Antibody Fv mutants against a (2Fe-2S)-binding protein

The target was a (2Fe-2S)-binding protein from a Chloroflexota bacterium, possibly a single domain of it: MQDDDQNILCFCEWITRDEIIAAIPHVRDLKELRQTTRACVTCFGCEGDLDDLVAEHGHKFGTALG

The starting Fv, with VH and VL each numbered sequentially, was: VH: QVQLQQSGAELMKPGASVKISCKATGYNFTNYWLAWVKQRPGHGLEWIGEIFPKDGFINYNEKFKGKATFTADTSSNTAYMQLSSLTSEDSAVYYCARDQGRGPGLGYWGQGTTLTVSS VL: DIQMTQTTSSLSASLGDRVTISCRASQDVGRKLNWYQQKPDGTVKLLIYYASNLHSGVPSRFSGSGSGTDYSLTISNLEQEDIATYFCQQSSILPSTFGGGTKLEIK

A model of the two together, with the target as the first chain:
């Protein structure tokens, strides 16, 4: 069974859903998430998919910050 | 054609600062990450960090925070890296390199700038 | 930081040979593994990105493979122009990191 978390979300930078989810606890907000992961920075074709992922996982923002 | 033209070789004394330039042509300068890479003689490549000129995002390798400062001038399509408080450990070839923009990887590289720091 | 290890620092092979250069990551890099060629004059070119994709203009005798922590670059039908140092790079986790390089010589 392939985990959907390995699917590419941002095809301009080839950023996977799994990478973005793993980064969320270590950043404060969407701006930092985009800067750190490069998700949807070079182009905006994936912005809707990124918003959906943040809606699902965004409660984890900052939870790994001291 | 994508081209990154770097400034010429520099010979510097310890304690000084230097600013290396990287002039971009053949693409929209503001829309791509531009990285800086260090290579000391006999050593591998070391990623210093990157800048995204449109948004002003900068990611530094923690090892180079306080040593390197990135700027970009979108009116001249030129990126800059300043290295401060130079020591002999800063003697290296420095590359700028543009992200491919279609997947990962540094697709286009400048010719390199040799920095020699000696007393 | 992710350590990238190329255990073979130099390699000699004959023209026409098939050579494989290995690269190991200290943790899973999700195929965000790129290969570069640095010629003796210092010129650097991207060869392979995302483990197995050829960059534009790269000869098809270059190929990449691997996943997780273990990756390799294969050069088939070795040519004189392939004398260079080859570096792997992970671009999955900041800071991005490079392997120590594998210098290829043709005997």
């Amino acid at each position: 069974m392939q985990d959907d978390d390995q699917n590419i979300l941002c095809f301009c930078e080839w950023i996977t859903r799994d990478e973005i989810i793993a980064a969320i606890p270590h950043v404060r907000d969407l701006k930092e998430l985009r800067q750190t992961t490069r998700a949807c920075v070079t182009c905006f074709g994936c912005e809707g998919d990124l918003d959906d992922l943040v809606a699902e996982h965004g409660h984890k923002f900052g939870t790994a910050l001291g | 054609q994508v081209q990154l033209q770097q400034s010429g070789a520099e010979l510097m004394k310890p304690g000084a600062s230097v600013k290396i330039s990287c002039k971009a042509t053949g693409y929209n300068f503001t829309n791509y990450w531009l990285a800086w890479v260090k290579q000391r003689p006999g050593h591998g490549l070391e990623w210093i960090g990157e800048i995204f000129p449109k948004d002003g995002f900068i990611n530094y390798n923690e090892k180079f925070k306080g040593k390197a400062t990135f700027t970009a001038d979108t009116s001249s399509n030129t990126a800059y890296m300043q290295l401060s408080s130079l020591t002999s450990e800063d003697s290296a070839v420095y590359y700028c390199a543009r992200d491919q923009g279609r997947g990962p990887g540094l697709g286009y590289w400048g010719q390199g700038t040799t920095l020699t720091v000696s007393s | 930081d992710i350590q990238m290890t190329q255990t073979t620092s130099s390699l000699s092979a004959s023209l026409g040979d098939r050579v494989t250069i290995s690269c190991r990551a200290s943790q899973d890099v999700g195929r965000k593994l790129n290969w570069y060629q640095q010629k003796p004059d210092g010129t650097v070119k991207l060869l392979i990105y995302y483990a197995s994709n050829l960059h534009s203009g790269v000869p098809s005798r270059f190929s990449g493979s691997g996943s997780g922590t273990d990756y390799s670059l294969t050069i088939s039908n070795l040519e004189q122009e392939d004398i260079a140092t080859y570096f792997c790079q992970q671009s999955s986790i900041l800071p991005s990191t490079f392997g120590g390089g594998t210098k290829l010589e043709i005997k």

Nothing was measured at the bench, so all structures and effects on binding are computed predictions.

1. VL Y50->I was predicted to be advantageous and became the incumbent. The starting Fv could not be placed reliably on the target, whereas the mutant rested this CDR-L2 isoleucine against target W14. A branched hydrocarbon suits an indole ring, but without a starting pose the advantage over tyrosine remained unexplained.

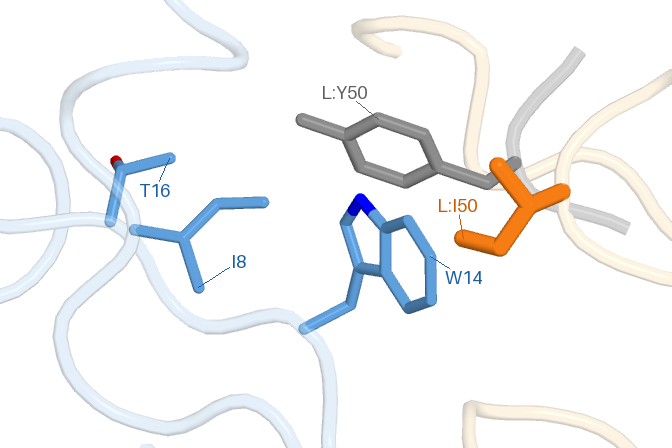
VL Y50->I is shown near target I8, W14 and T16, with the old side chain gray, the new one orange and target residues blue. Only one of the repeated predictions is pictured each time, with dashes for its possible hydrogen bonds; the discussion ignores those that don't recur across predictions.

2. With VH N31->D / VL G30->R / VL S96->Y, the modelled interface improved, and all three changes were kept. The CDR-L1 arginine reached target E19, an acidic helix residue, where glycine had made no lasting contact. The CDR-L3 tyrosine newly brushed target T36 and R38, while VH 31 only grazed target T42, as before. VH P104 also settled against target E13. Charge complementarity plausibly helped, but no change was isolated here.

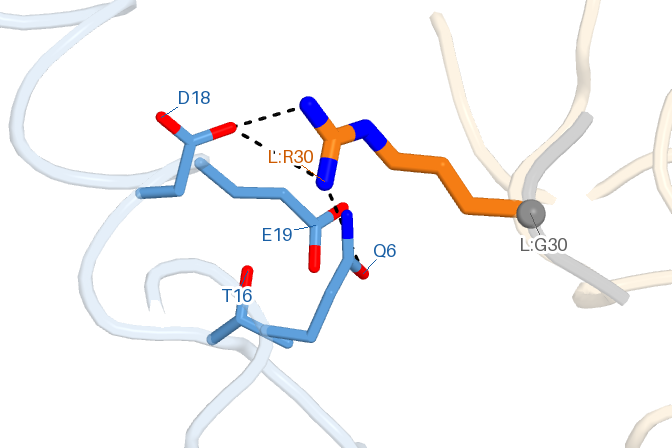
VL G30->R is shown with target Q6, T16, D18 and E19.

3. VH E50->D / VH P104->A / VL I50->Y was predicted to diminish binding and was dropped. VH 50 kept its salt bridge to target R38, and VL 50 still lay against target W14. In CDR-H3, alanine lost proline's contact with target E13, and the backbone hydrogen bond to target C12 passed from VH G103 to VH R102. This suggested a shifted loop, although blame could not yet be assigned.

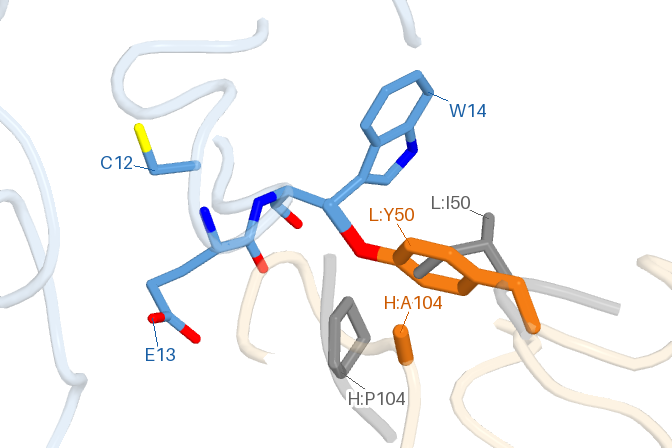
VL I50->Y and VH P104->A are shown with target C12, E13 and W14.

4. VH P104->R / VL R30->G / VL I50->Y was predicted to be severely damaging, and the incumbent stayed. The replaced residues had touched target E13, E19 and W14, respectively. The mutant had no dependable pose, so there were no new contacts to reveal which change mattered.

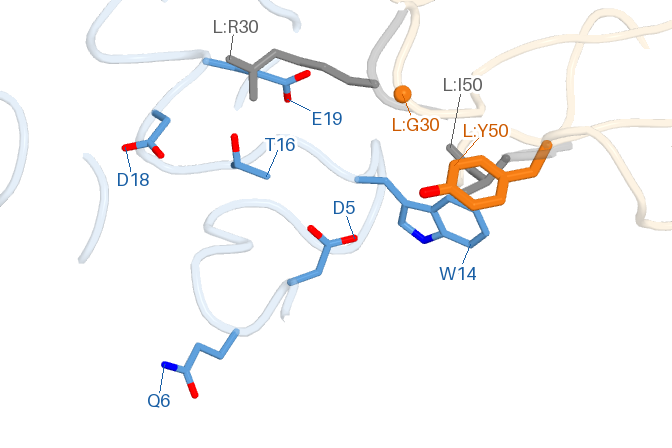
VL R30->G and VL I50->Y appear with target residues including W14, T16, D18 and E19.

5. On its own, VH P104->A was predicted to be deleterious and was not kept. As in mutant 3, the contact with target E13 vanished, the backbone bond to target C12 moved to VH R102, and VH N59 lost a hydrogen bond to target Q35. Proline restricts the backbone, and in this sequence context it may have held CDR-H3 in register.

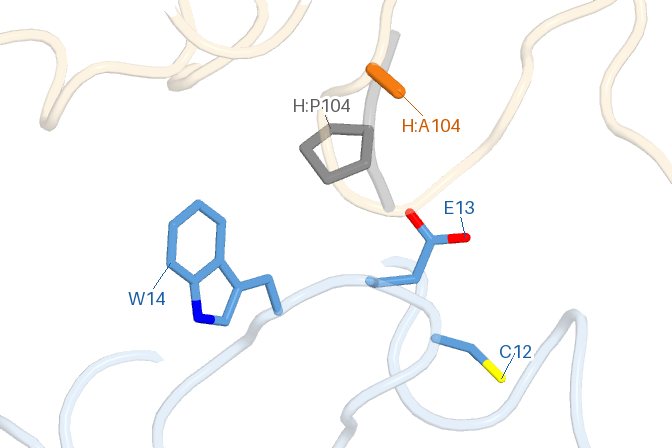
VH P104->A is shown beside target C12, E13 and W14.

6. Under VH W33->Y / VH F57->Q / VL R30->S, the modelled interface deteriorated sharply, and the changes were discarded. VH W33 in CDR-H1 had covered target R38 and V41, VH F57 in CDR-H2 had spanned target K31, R34, Q35 and V41, and VL R30 had met target E19. No reliable pose remained. Smaller, more polar side chains probably covered these surfaces poorly, though their effects could not be separated.

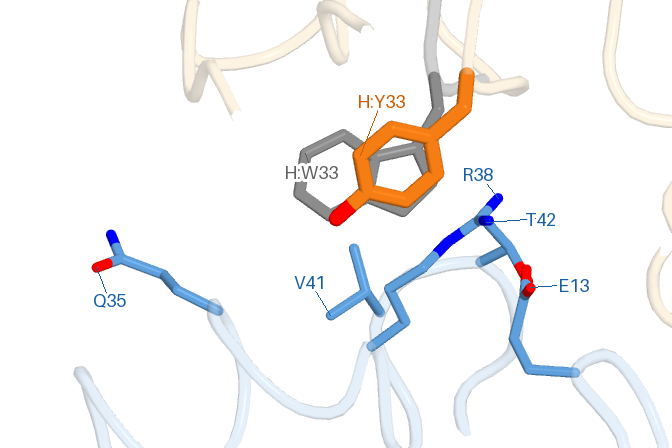
VH W33->Y is shown among target E13, Q35, R38, V41 and T42.

7. VH F52->L / VH F57->K / VL Y96->D was predicted to diminish binding greatly, leaving the incumbent in place. The mutant could not be positioned with confidence. It lacked both CDR-H2 rings around target V41, of which VH F52 had also touched target T42, and the tyrosine that had skimmed target T36 and R38. Lysine near target K31 and R34 may have added repulsion to the loss of packing.

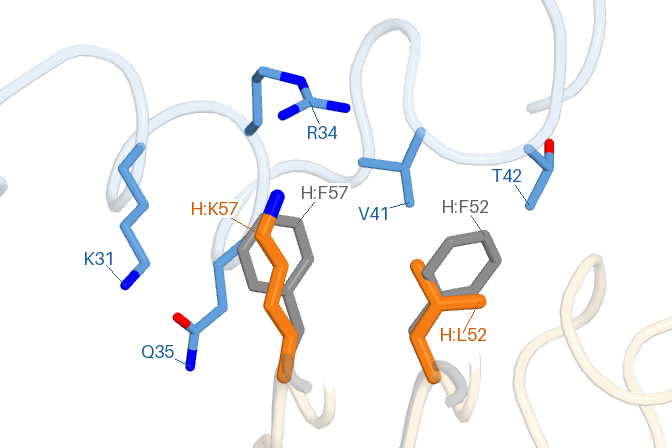
VH F57->K and VH F52->L are laid onto the earlier design's pose, with target K31, R34, Q35, V41 and T42.

8. VH P104->A / VH G105->A / VL I50->Y was predicted to boost binding and became the incumbent. VH A104 only grazed target E13 and R38, and VH A105, like glycine, made no stable contact. The restored VL Y50 lay against target W14, now joined by VH R102 and framework residue VL Y49, while VL K32 gained a hydrogen bond to the backbone of target E13. VH N59 lost one to target Q35. Unlike in mutants 3 and 5, VH G103 kept its bond to target C12. VH A105 may have supplied the stiffness lost with proline, but it was never tested alone.

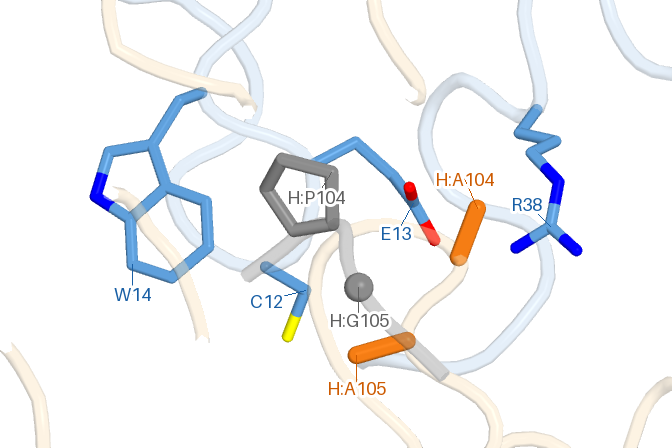
VH P104->A and VH G105->A are shown with target C12, E13, W14 and R38.

9. VH N59->Q / VH G103->E / VL N53->Q was predicted to be strongly deleterious and was set aside. Both VH positions kept their hydrogen bonds to the target backbone. VH Q59 added packing against target Q35 and T36, and VH E103 bonded through its backbone to target E13. Target W14 gained a hydrogen bond from VL Y50 but lost its packing with VH R102 and VL Y49 and its faint contact with VL 53. VL Y96 also lost a hydrogen bond to target R38. The losses apparently outweighed the gains.

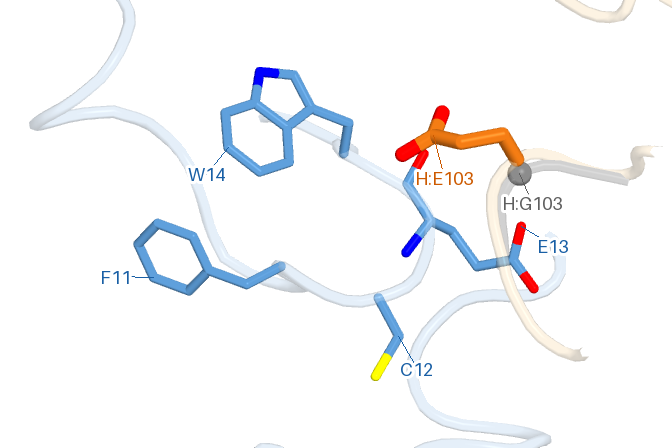
VH G103->E is shown with target F11, C12, E13 and W14.

10. With VH G103->E alone, the modelled interface deteriorated, though less steeply, and glycine was retained. Glutamate preserved the backbone bond to target C12 and both touched and hydrogen-bonded to target W14. Again VH R102 and VL Y49 left that ring, and VL Y96 lost its bond to target R38. The added side chain probably displaced better partners, and its charge may have been unwelcome beside target E13.

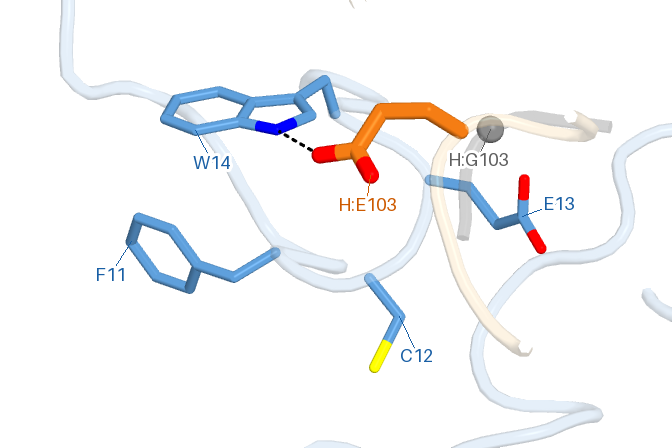
The single change VH G103->E appears beside target F11, C12, E13 and W14.

11. VH D55->Y was predicted to be neutral, so the incumbent stood. A CDR-H2 salt bridge to target R34 gave way to glancing contacts with target R34 and V41. That ion pair seemed to contribute little, as is common when water competes for both charges.

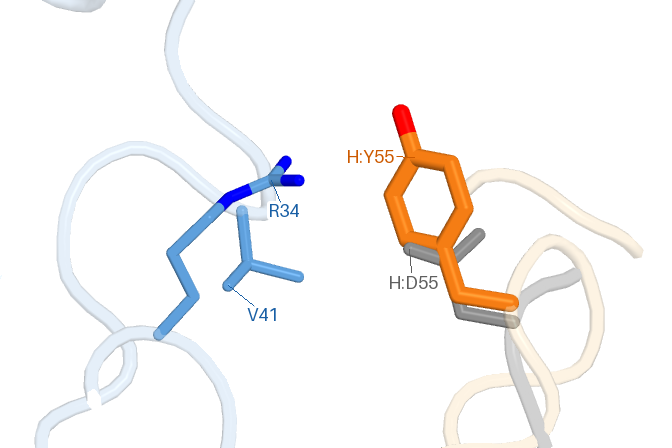
VH D55->Y is shown with target R34 and V41.

12. VH I58->F / VH R102->N / VL Y49->H was predicted to be damaging and was rejected. VH 58 bonded to target Q35 through its backbone with either side chain. VH N102 still touched target C12, but neither it nor VL H49 packed against target W14, and VL Y96 lost its bond to target R38. Shorter side chains probably left the indole less enclosed, echoing mutants 9 and 10.

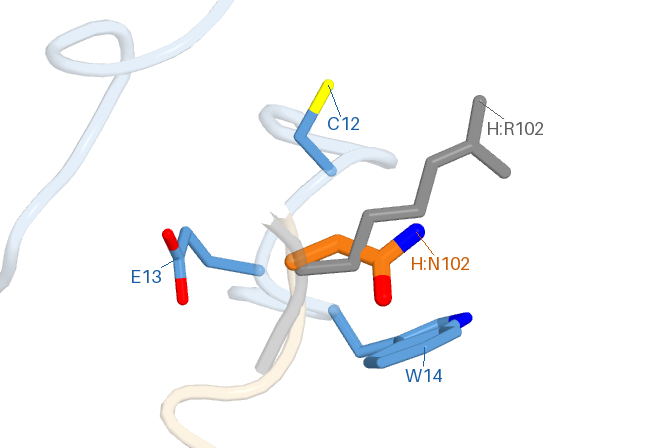
VH R102->N is shown with target C12, E13 and W14.

13. VL R30->Y was predicted to diminish binding markedly, and arginine stayed. Tyrosine still lay against target E19 but could not replace the salt bridge that arginine made in the incumbent. Elsewhere, VH G103 and VL K32 lost their bonds to the backbone of target C12 and E13, and VH F57 left target R34, although VH N59 regained a bond to target Q35. This charge pair appeared to steady the whole pose.

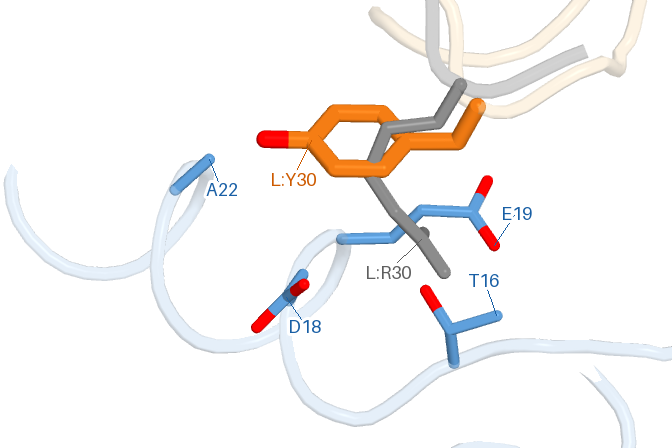
VL R30->Y is shown with target T16, D18, E19 and A22, the old binder laid onto the new pose.

14. VH E50->D was predicted to be beneficial and was carried forward. The CDR-H2 salt bridge to target R38 survived, while VH W33 gained packing against target Q35 and VH A104 against target R38. An acid shorter by one methylene may have let its neighbours settle closer. Mutant 3 had included this change too, a reminder that a group's outcome need not hold for each member.

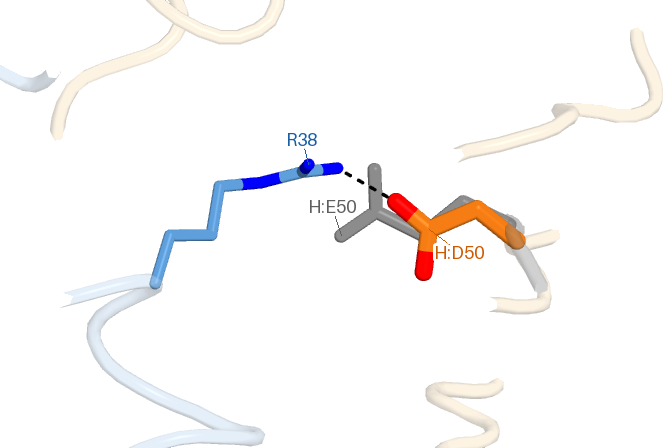
VH E50->D is shown with target R38.

15. For VH W33->Y / VH R102->V / VL Y96->E, the modelled interface deteriorated drastically, and the incumbent remained. VH W33 had covered target Q35, R38 and V41. VH R102 had bonded to the backbone of target F11 and lain along target C12 and W14, and VL Y96 had hydrogen-bonded to target R38. No trustworthy pose emerged, so the cause stayed unresolved. Mutant 6 shared VH W33->Y, but neither isolated it.

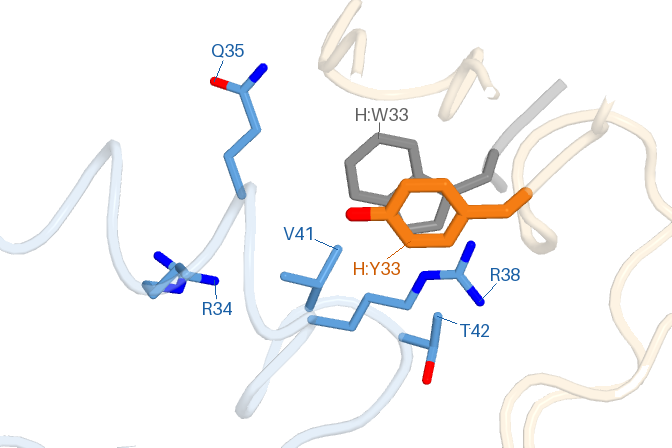
VH W33->Y is shown among target R34, Q35, R38, V41 and T42.

The best design was mutant 14, predicted to bind far better than the start, with moderate confidence in its modelled interface. It carried VH N31->D / VH E50->D / VH P104->A / VH G105->A / VL G30->R / VL S96->Y, with VL 50 back at tyrosine.

Its sequence was: VH: QVQLQQSGAELMKPGASVKISCKATGYNFTDYWLAWVKQRPGHGLEWIGDIFPKDGFINYNEKFKGKATFTADTSSNTAYMQLSSLTSEDSAVYYCARDQGRGAALGYWGQGTTLTVSS VL: DIQMTQTTSSLSASLGDRVTISCRASQDVRRKLNWYQQKPDGTVKLLIYYASNLHSGVPSRFSGSGSGTDYSLTISNLEQEDIATYFCQQSSILPYTFGGGTKLEIK

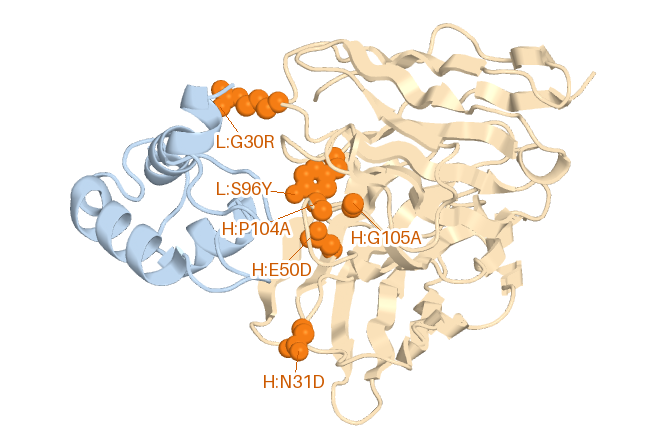
The final complex is shown with the target pale blue, the binder pale orange and side chains that differ from the start as orange spheres.

Against this target, the predictions favored matched charges at two sites. Target E19 paired with VL R30 and VL K32, and packing alone was no substitute at VL 30. Target R38 paired with VH D50 and VH D99 and hydrogen-bonded to VL Y96, with the shorter acid preferred at VH 50. The acid at VH 55 appeared dispensable.

The favored designs also spread aromatic rings, VH W33, F52 and F57, over target V41 and the nearby helix, and enclosed target W14 with VL Y49, VL Y50, VL K32 and the long VH R102. Support for these came mostly from grouped changes. In CDR-H3, the predictions preferred glycine at VH 103, its backbone bonded to target C12, and accepted alanine at VH 104 only alongside VH A105 and VL Y50. They disfavored removing the charge at VL 30, placing glutamate at VH 103, and combinations that shrank the VH aromatics or uncovered target W14.